# Mutating a nanobody against a SpoIIAA-like protein

The target is a SpoIIAA-like protein from Leeuwenhoekiella.

Target sequence: MVLKSNSYSFGEAKYFESFVHIKFNEDLDEVKLEYSKQIFKDIEAFYDGARYALISERGLATAFNPINMKSLNLSKMYALAVVSPEGSQRREELVVEQGYYKGSFAFFTTYKAAEEWVLTF

Starting nanobody, numbered sequentially along the chain: QVQLQESGGGLVQAGGSLRLSCAASGFTGIIFGMGWYRQAPGKEREFVAAIFIDGDTLYADSVKGRFTISRDNAKNTVYLQMNSLKPEDTAVYYCAALEELPEAFLFYWGQGTQVTVSS

All structures and changes in binding here are computed predictions, not measurements.

## 1. p.Phe32Val

This mutation shrinks an aromatic residue in the nanobody's CDR1. Its contacts are unknown, because the starting design cannot be placed reliably on the target. Predicted binding is unchanged. The placement stays uncertain, and the starting design remains the parent, the best design so far.

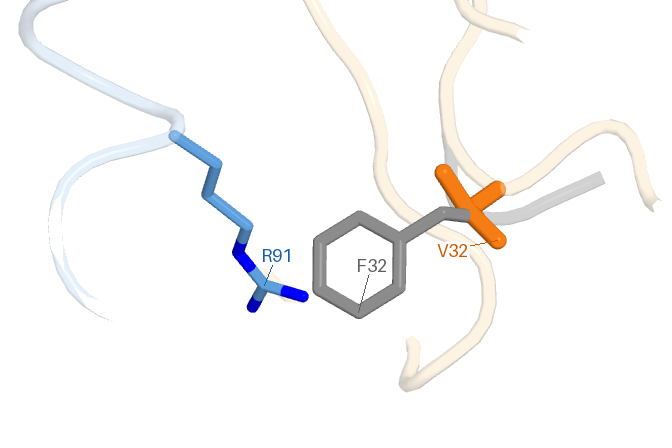
Close-up of p.Phe32Val, with the old side chain gray, the new one orange and target Arg91 blue. In every panel, a dashed line is a polar contact in that particular model; the description keeps to bonds found in a majority of the models.

## 2. p.Leu106Asp and p.Phe107Ile

Two hydrophobic CDR3 residues with no known partners become an acid and a branched aliphatic residue. Predicted affinity decreases, so the parent stays. Losing nonpolar surface may matter, but there is no dependable structure to check this against.

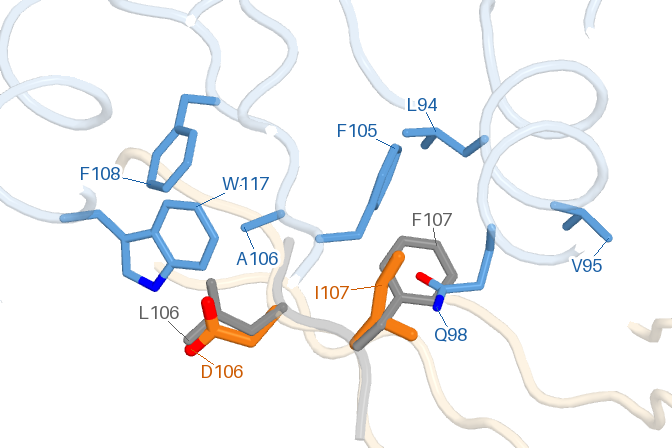
The p.Leu106Asp and p.Phe107Ile sites, with target Leu94, Val95, Gln98, Phe105 and Phe108.

## 3. p.Phe32Leu

Binder Phe32, still without assignable contacts, becomes leucine. The mutation is predicted to be harmful and is dropped. No clear binding mode emerges to explain why leucine fares worse than valine.

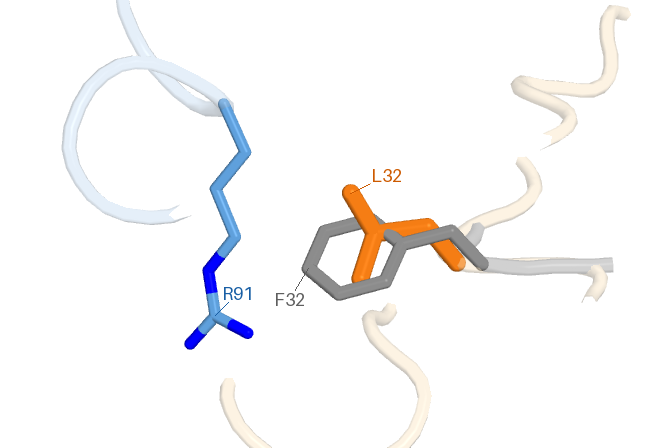
The p.Phe32Leu site, with target Arg91.

## 4. p.Phe107His

Binder Phe107, whose partners are unresolved, takes a smaller, more polar ring. This is predicted to be harmless, but is not kept. Neither design docks convincingly, so the tolerance says little about what a formed interface would need.

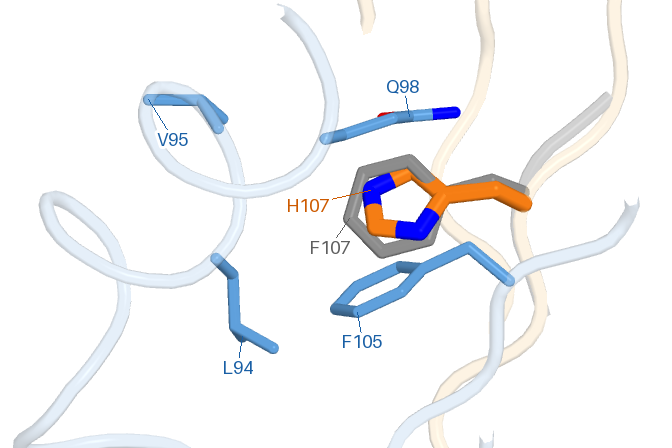
Close-up of p.Phe107His, with target Leu94, Val95, Gln98 and Phe105.

## 5. p.Ala50Met and p.Glu103Leu

Ala50 in CDR2 grows longer and Glu103 in CDR3 loses its charge; neither has established contacts. Predicted affinity stays about level. The added hydrophobic surface yields no settled complex, and the parent stands.

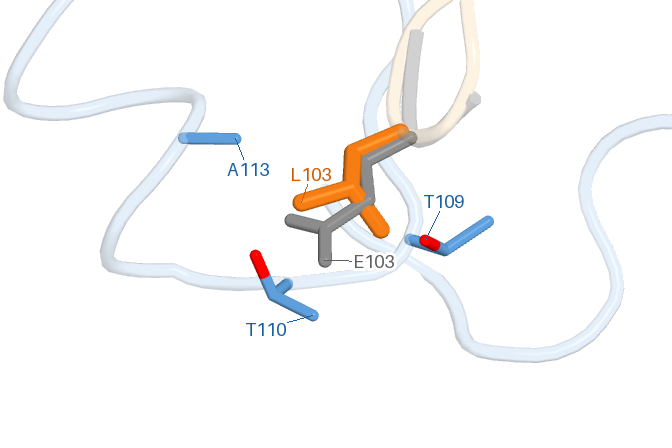
The p.Glu103Leu site, with target Thr109, Thr110 and Ala113.

## 6. p.Phe52Trp and p.Phe105Tyr

Two phenylalanines with unknown partners, in CDR2 and CDR3, become larger aromatics capable of hydrogen bonding. Predicted affinity increases, and this design becomes the parent.

The nanobody now has a well-defined position. Binder Trp52 lies against Arg91, Glu92 and Val95 on a target helix. Binder Tyr105 touches target Gly87, Ser88 and Phe107, and its backbone hydrogen-bonds to that of target Phe107, in a strand. The broad indole plausibly covers the valine and the carbon stems of the charged residues better than a phenyl ring, but the mutations arrive together and neither can take sole credit.

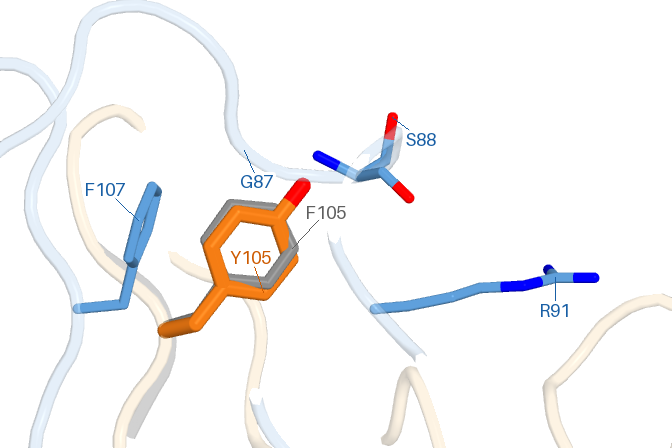
Close-up of p.Phe105Tyr, with target Gly87, Ser88, Arg91 and Phe107.

## 7. p.Trp52Phe and p.Glu103Asp

Binder Trp52, on the target helix, reverts to phenylalanine. Binder Glu103, which has a backbone-to-backbone hydrogen bond with target Thr109 and another hydrogen bond to Thr110, is shortened by one carbon. The design is expected to be a weaker binder and is set aside. Its placement becomes uncertain, perhaps through poorer helix coverage, the acid's shorter reach, or both.

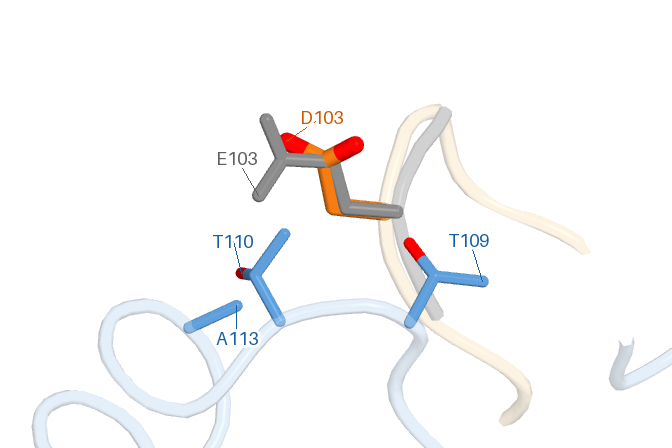
The p.Glu103Asp site, with target Thr109, Thr110 and Ala113.

## 8. p.Leu106Tyr and p.Phe107Tyr

Binder Leu106 only grazes target Phe105, Ala106, Phe108 and Trp117. Binder Phe107 nestles against target Leu94, Val95, Gln98 and Phe105, pairing backbones with the last. With both changed to tyrosine, predicted binding is reduced, and the parent is retained. No reliable complex remains. This largely nonpolar patch may not accommodate an extra hydroxyl at 107, or the ring at 106 may be too bulky.

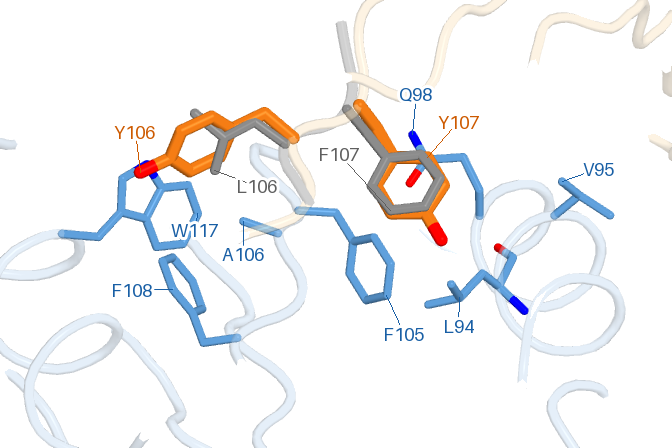
Close-up of p.Leu106Tyr and p.Phe107Tyr, with target Leu94, Val95, Phe105, Phe108 and Trp117.

## 9. p.Gly29Ser and p.Glu99Arg

Neither Gly29 in CDR1 nor Glu99 in CDR3 touches the target consistently. Together, their mutations are expected to enhance affinity, and both are carried forward.

The new residues make no lasting contact either, but the interface shifts. Binder Ala50 now meets target Val95, and binder Tyr105 reaches target Leu94. Meanwhile, binder Tyr37 loses its packing against target Val95, and binder Phe107 loses its backbone hydrogen bond. An indirect effect through loop shape or overall charge is plausible, though the contacts do not settle it.

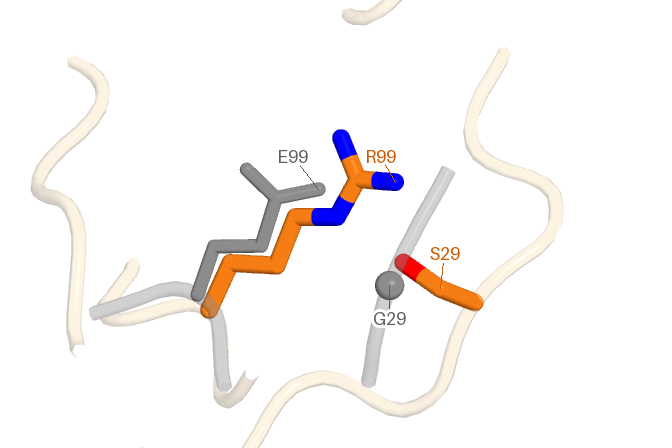
The p.Gly29Ser and p.Glu99Arg sites, with no target residue close enough to draw.

## 10. p.Tyr105Gln and p.Phe107Asp

Two CDR3 rings give way to polar side chains. Binder Tyr105 touches target Gly87, Leu94 and Phe107 and hydrogen-bonds to the backbones of Ser88 and Phe107, while binder Phe107 covers the patch around target Leu94 and Val95. Predicted affinity decreases sharply, and the pair is discarded. The binding mode is no longer clear. Probably too much nonpolar contact is lost, and burying an aspartate would also be costly.

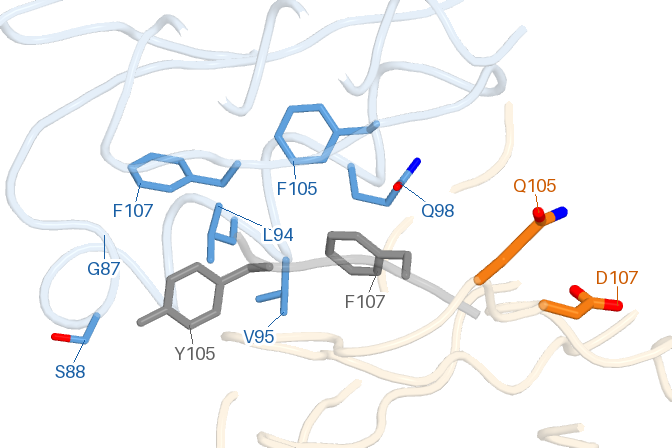
The p.Tyr105Gln and p.Phe107Asp variant laid onto the parent's pose, with target Gly87, Ser88, Leu94, Val95, Phe105 and Phe107.

## 11. p.Ile30Ser

Ile30 in CDR1, which has no stable target contact, becomes small and polar. Predicted binding is unchanged, and the parent keeps isoleucine. Serine finds no partner either, suggesting that this side chain contributes little to the interface.

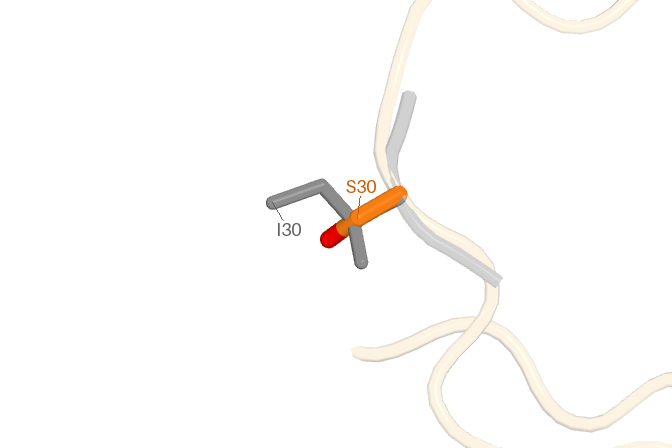
Close-up of p.Ile30Ser, with no target residue near enough to show.

## 12. p.Trp52Ser and p.Leu58His

In CDR2, Trp52 covers target Arg91, Glu92 and Val95, and Leu58 also leans on that Glu92. Replacing them with serine and histidine is predicted to be very harmful, so neither mutation is kept. The nanobody loses its defined position. Serine's inability to cover the helix is a likely cause, although histidine may contribute.

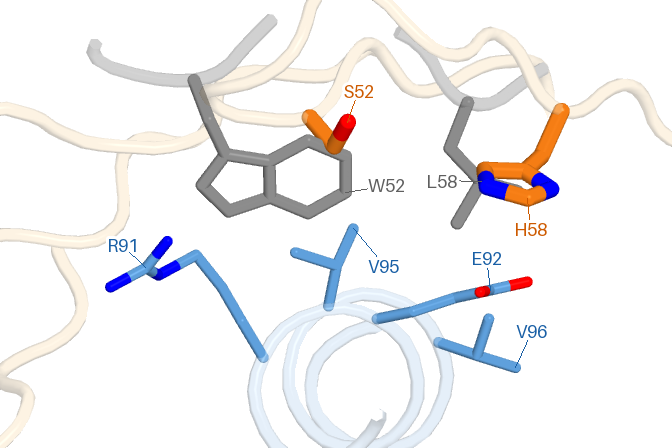
The p.Trp52Ser and p.Leu58His sites, with target Arg91, Glu92, Val95 and Val96.

## 13. p.Tyr105Val

Binder Tyr105, which spans target Gly87, Ser88, Leu94 and Phe107, is mutated alone. The design is expected to be a much weaker binder, and tyrosine stays.

Valine still touches target Phe107 and keeps the backbone hydrogen bond to it, but no longer reaches the other three residues. Backbone pairing therefore seems insufficient: the long side chain probably earns its place by linking the target's loop, helix and strand.

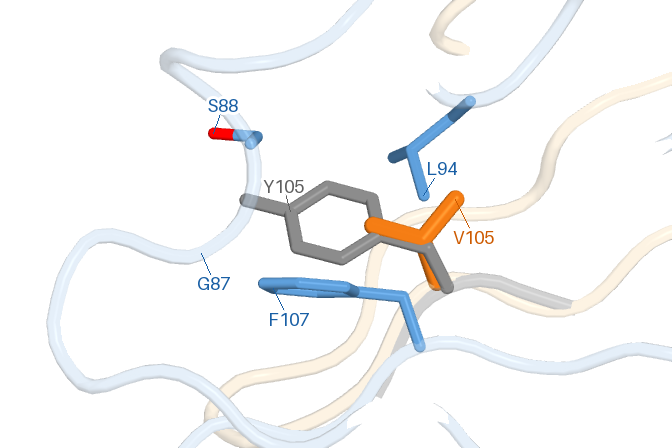
Close-up of p.Tyr105Val, with target Gly87, Ser88, Leu94 and Phe107.

## 14. p.Trp52Gln and p.Phe107Leu

This design removes two binder rings that both touch target Val95, with Trp52 extending toward target Arg91 and Phe107 toward target Gln98. Predicted binding is greatly reduced, and the parent stands. No trustworthy complex results. Lost aromatic coverage is the likely reason, but this pair cannot show which site matters more.

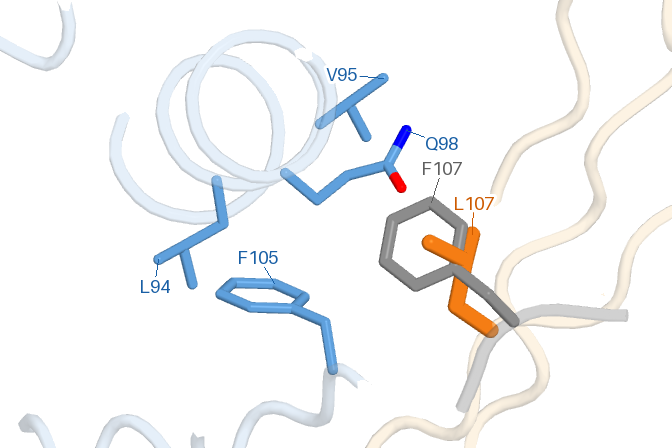
The p.Phe107Leu site, with target Leu94, Val95, Gln98 and Phe105.

## 15. p.Phe107Leu

Now only binder Phe107 changes, at its contact with target Leu94, Val95, Gln98 and Phe105. The mutation is expected to reduce affinity greatly and is rejected. It is enough by itself to leave the docking uncertain. Since leucine is also hydrophobic, the patch probably depends on the size and flat shape of the phenyl ring.

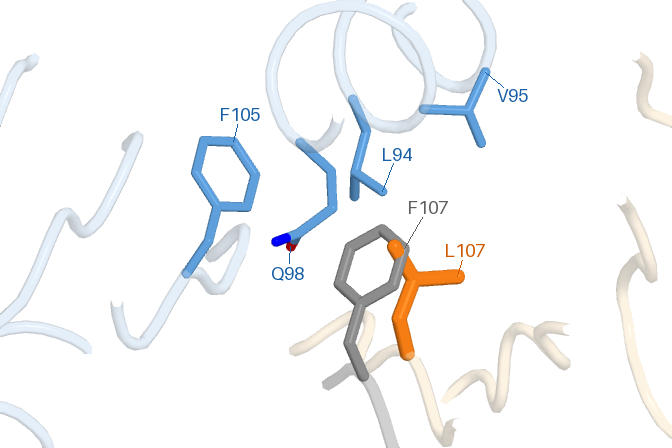
Close-up of p.Phe107Leu, with target Leu94, Val95, Gln98 and Phe105.

## 16. p.Glu100Lys

Glu100 in CDR3, with no persistent target contact, has its charge reversed. Predicted affinity increases markedly, making this the new parent.

Lys100 has no steady partner either. However, binder Tyr105 now touches and hydrogen-bonds to target Glu86, giving up its contacts with target Gly87 and Ser88. Replacing the acid may relieve repulsion from target Glu86 and let CDR3 settle differently, although no direct salt bridge from the lysine appears.

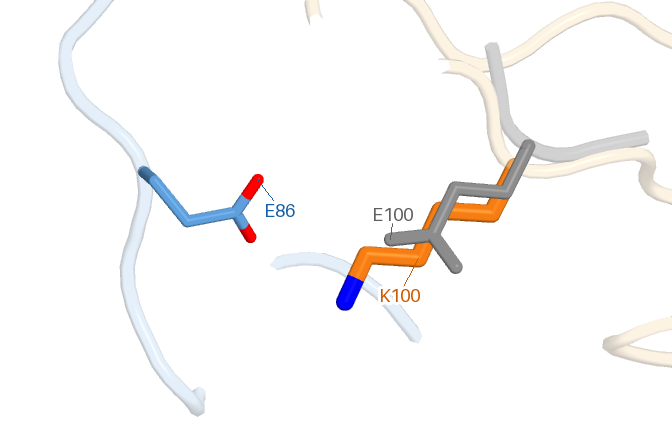
The p.Glu100Lys site, with target Glu86.

## 17. p.Tyr105Phe and p.Phe107Leu

Binder Tyr105, now hydrogen-bonded to target Glu86, loses its hydroxyl, and binder Phe107 loses the ring lying against target Leu94 and Val95. The pair is predicted to be severely harmful and is dropped. The complex is again poorly defined. Leucine alone has a similar effect in design 15, so the hydroxyl's value cannot be read from this result.

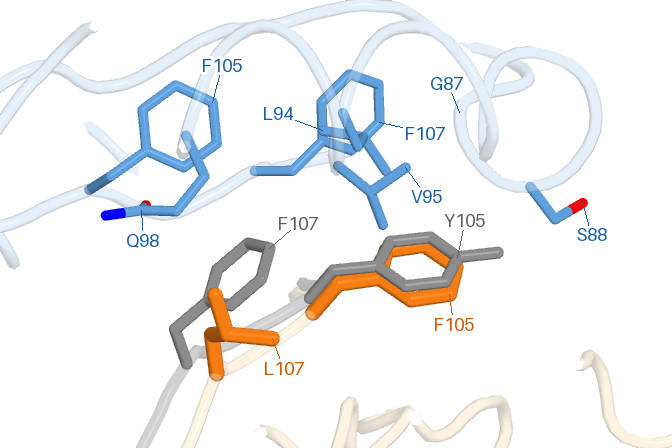
Close-up of p.Tyr105Phe and p.Phe107Leu, with target Gly87, Ser88, Leu94, Val95, Phe105 and Phe107.

## 18. p.Trp52Asp

Binder Trp52, resting on target Arg91, Glu92 and Val95, becomes a short acid. Predicted affinity decreases steeply, so tryptophan is retained. Aspartate could in principle pair with target Arg91, but no credible binding mode appears. It probably leaves the helix uncovered and may repel target Glu92.

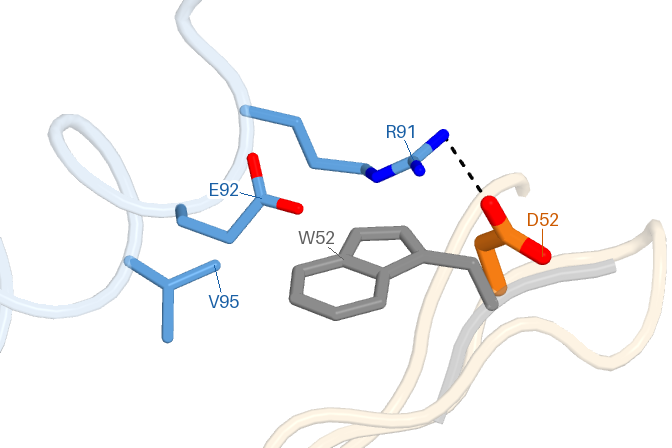
The p.Trp52Asp site, with target Arg91, Glu92 and Val95.

## What this target wants from a binder

Design 16 is the best overall, carrying p.Gly29Ser, p.Phe52Trp, p.Glu99Arg, p.Glu100Lys and p.Phe105Tyr. Its interface is confidently modelled, and it is expected to be a much stronger binder than the starting nanobody.

Final sequence: QVQLQESGGGLVQAGGSLRLSCAASGFTSIIFGMGWYRQAPGKEREFVAAIWIDGDTLYADSVKGRFTISRDNAKNTVYLQMNSLKPEDTAVYYCAALRKLPEAYLFYWGQGTQVTVSS

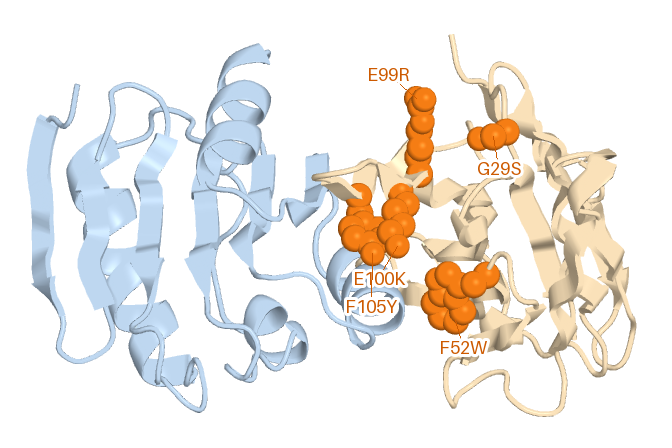
The final complex, with the target pale blue, the binder pale orange and side chains that differ from the start as orange spheres.

The predictions favor three aromatic anchors on the binder. Trp52 covers the target helix at Arg91, Glu92 and Val95. Tyr105 connects target Glu86, Leu94 and Phe107. Binder Phe107 sets a nonpolar ring against target Leu94, Val95, Gln98 and Phe105.

Other modelled contacts surround them, with their individual value unestablished. Binder Asp54 and Asp56 form salt bridges with target Arg91, which binder Phe32 also touches. Binder Tyr37, Phe47, Ala50 and Trp109 line the helix around target Val95 and Gln98. Binder Ala104 and Leu106 meet target Phe108, and binder Glu103 hydrogen-bonds to target Thr109 and Thr110.

Away from direct contact, the predictions favor lysine over glutamate at binder position 100, and Arg99 with Ser29 as a pair, while position 30 tolerates serine. Above all, they favor keeping the three rings and avoiding smaller aliphatic, polar or acidic replacements at binder positions 52, 105 and 107.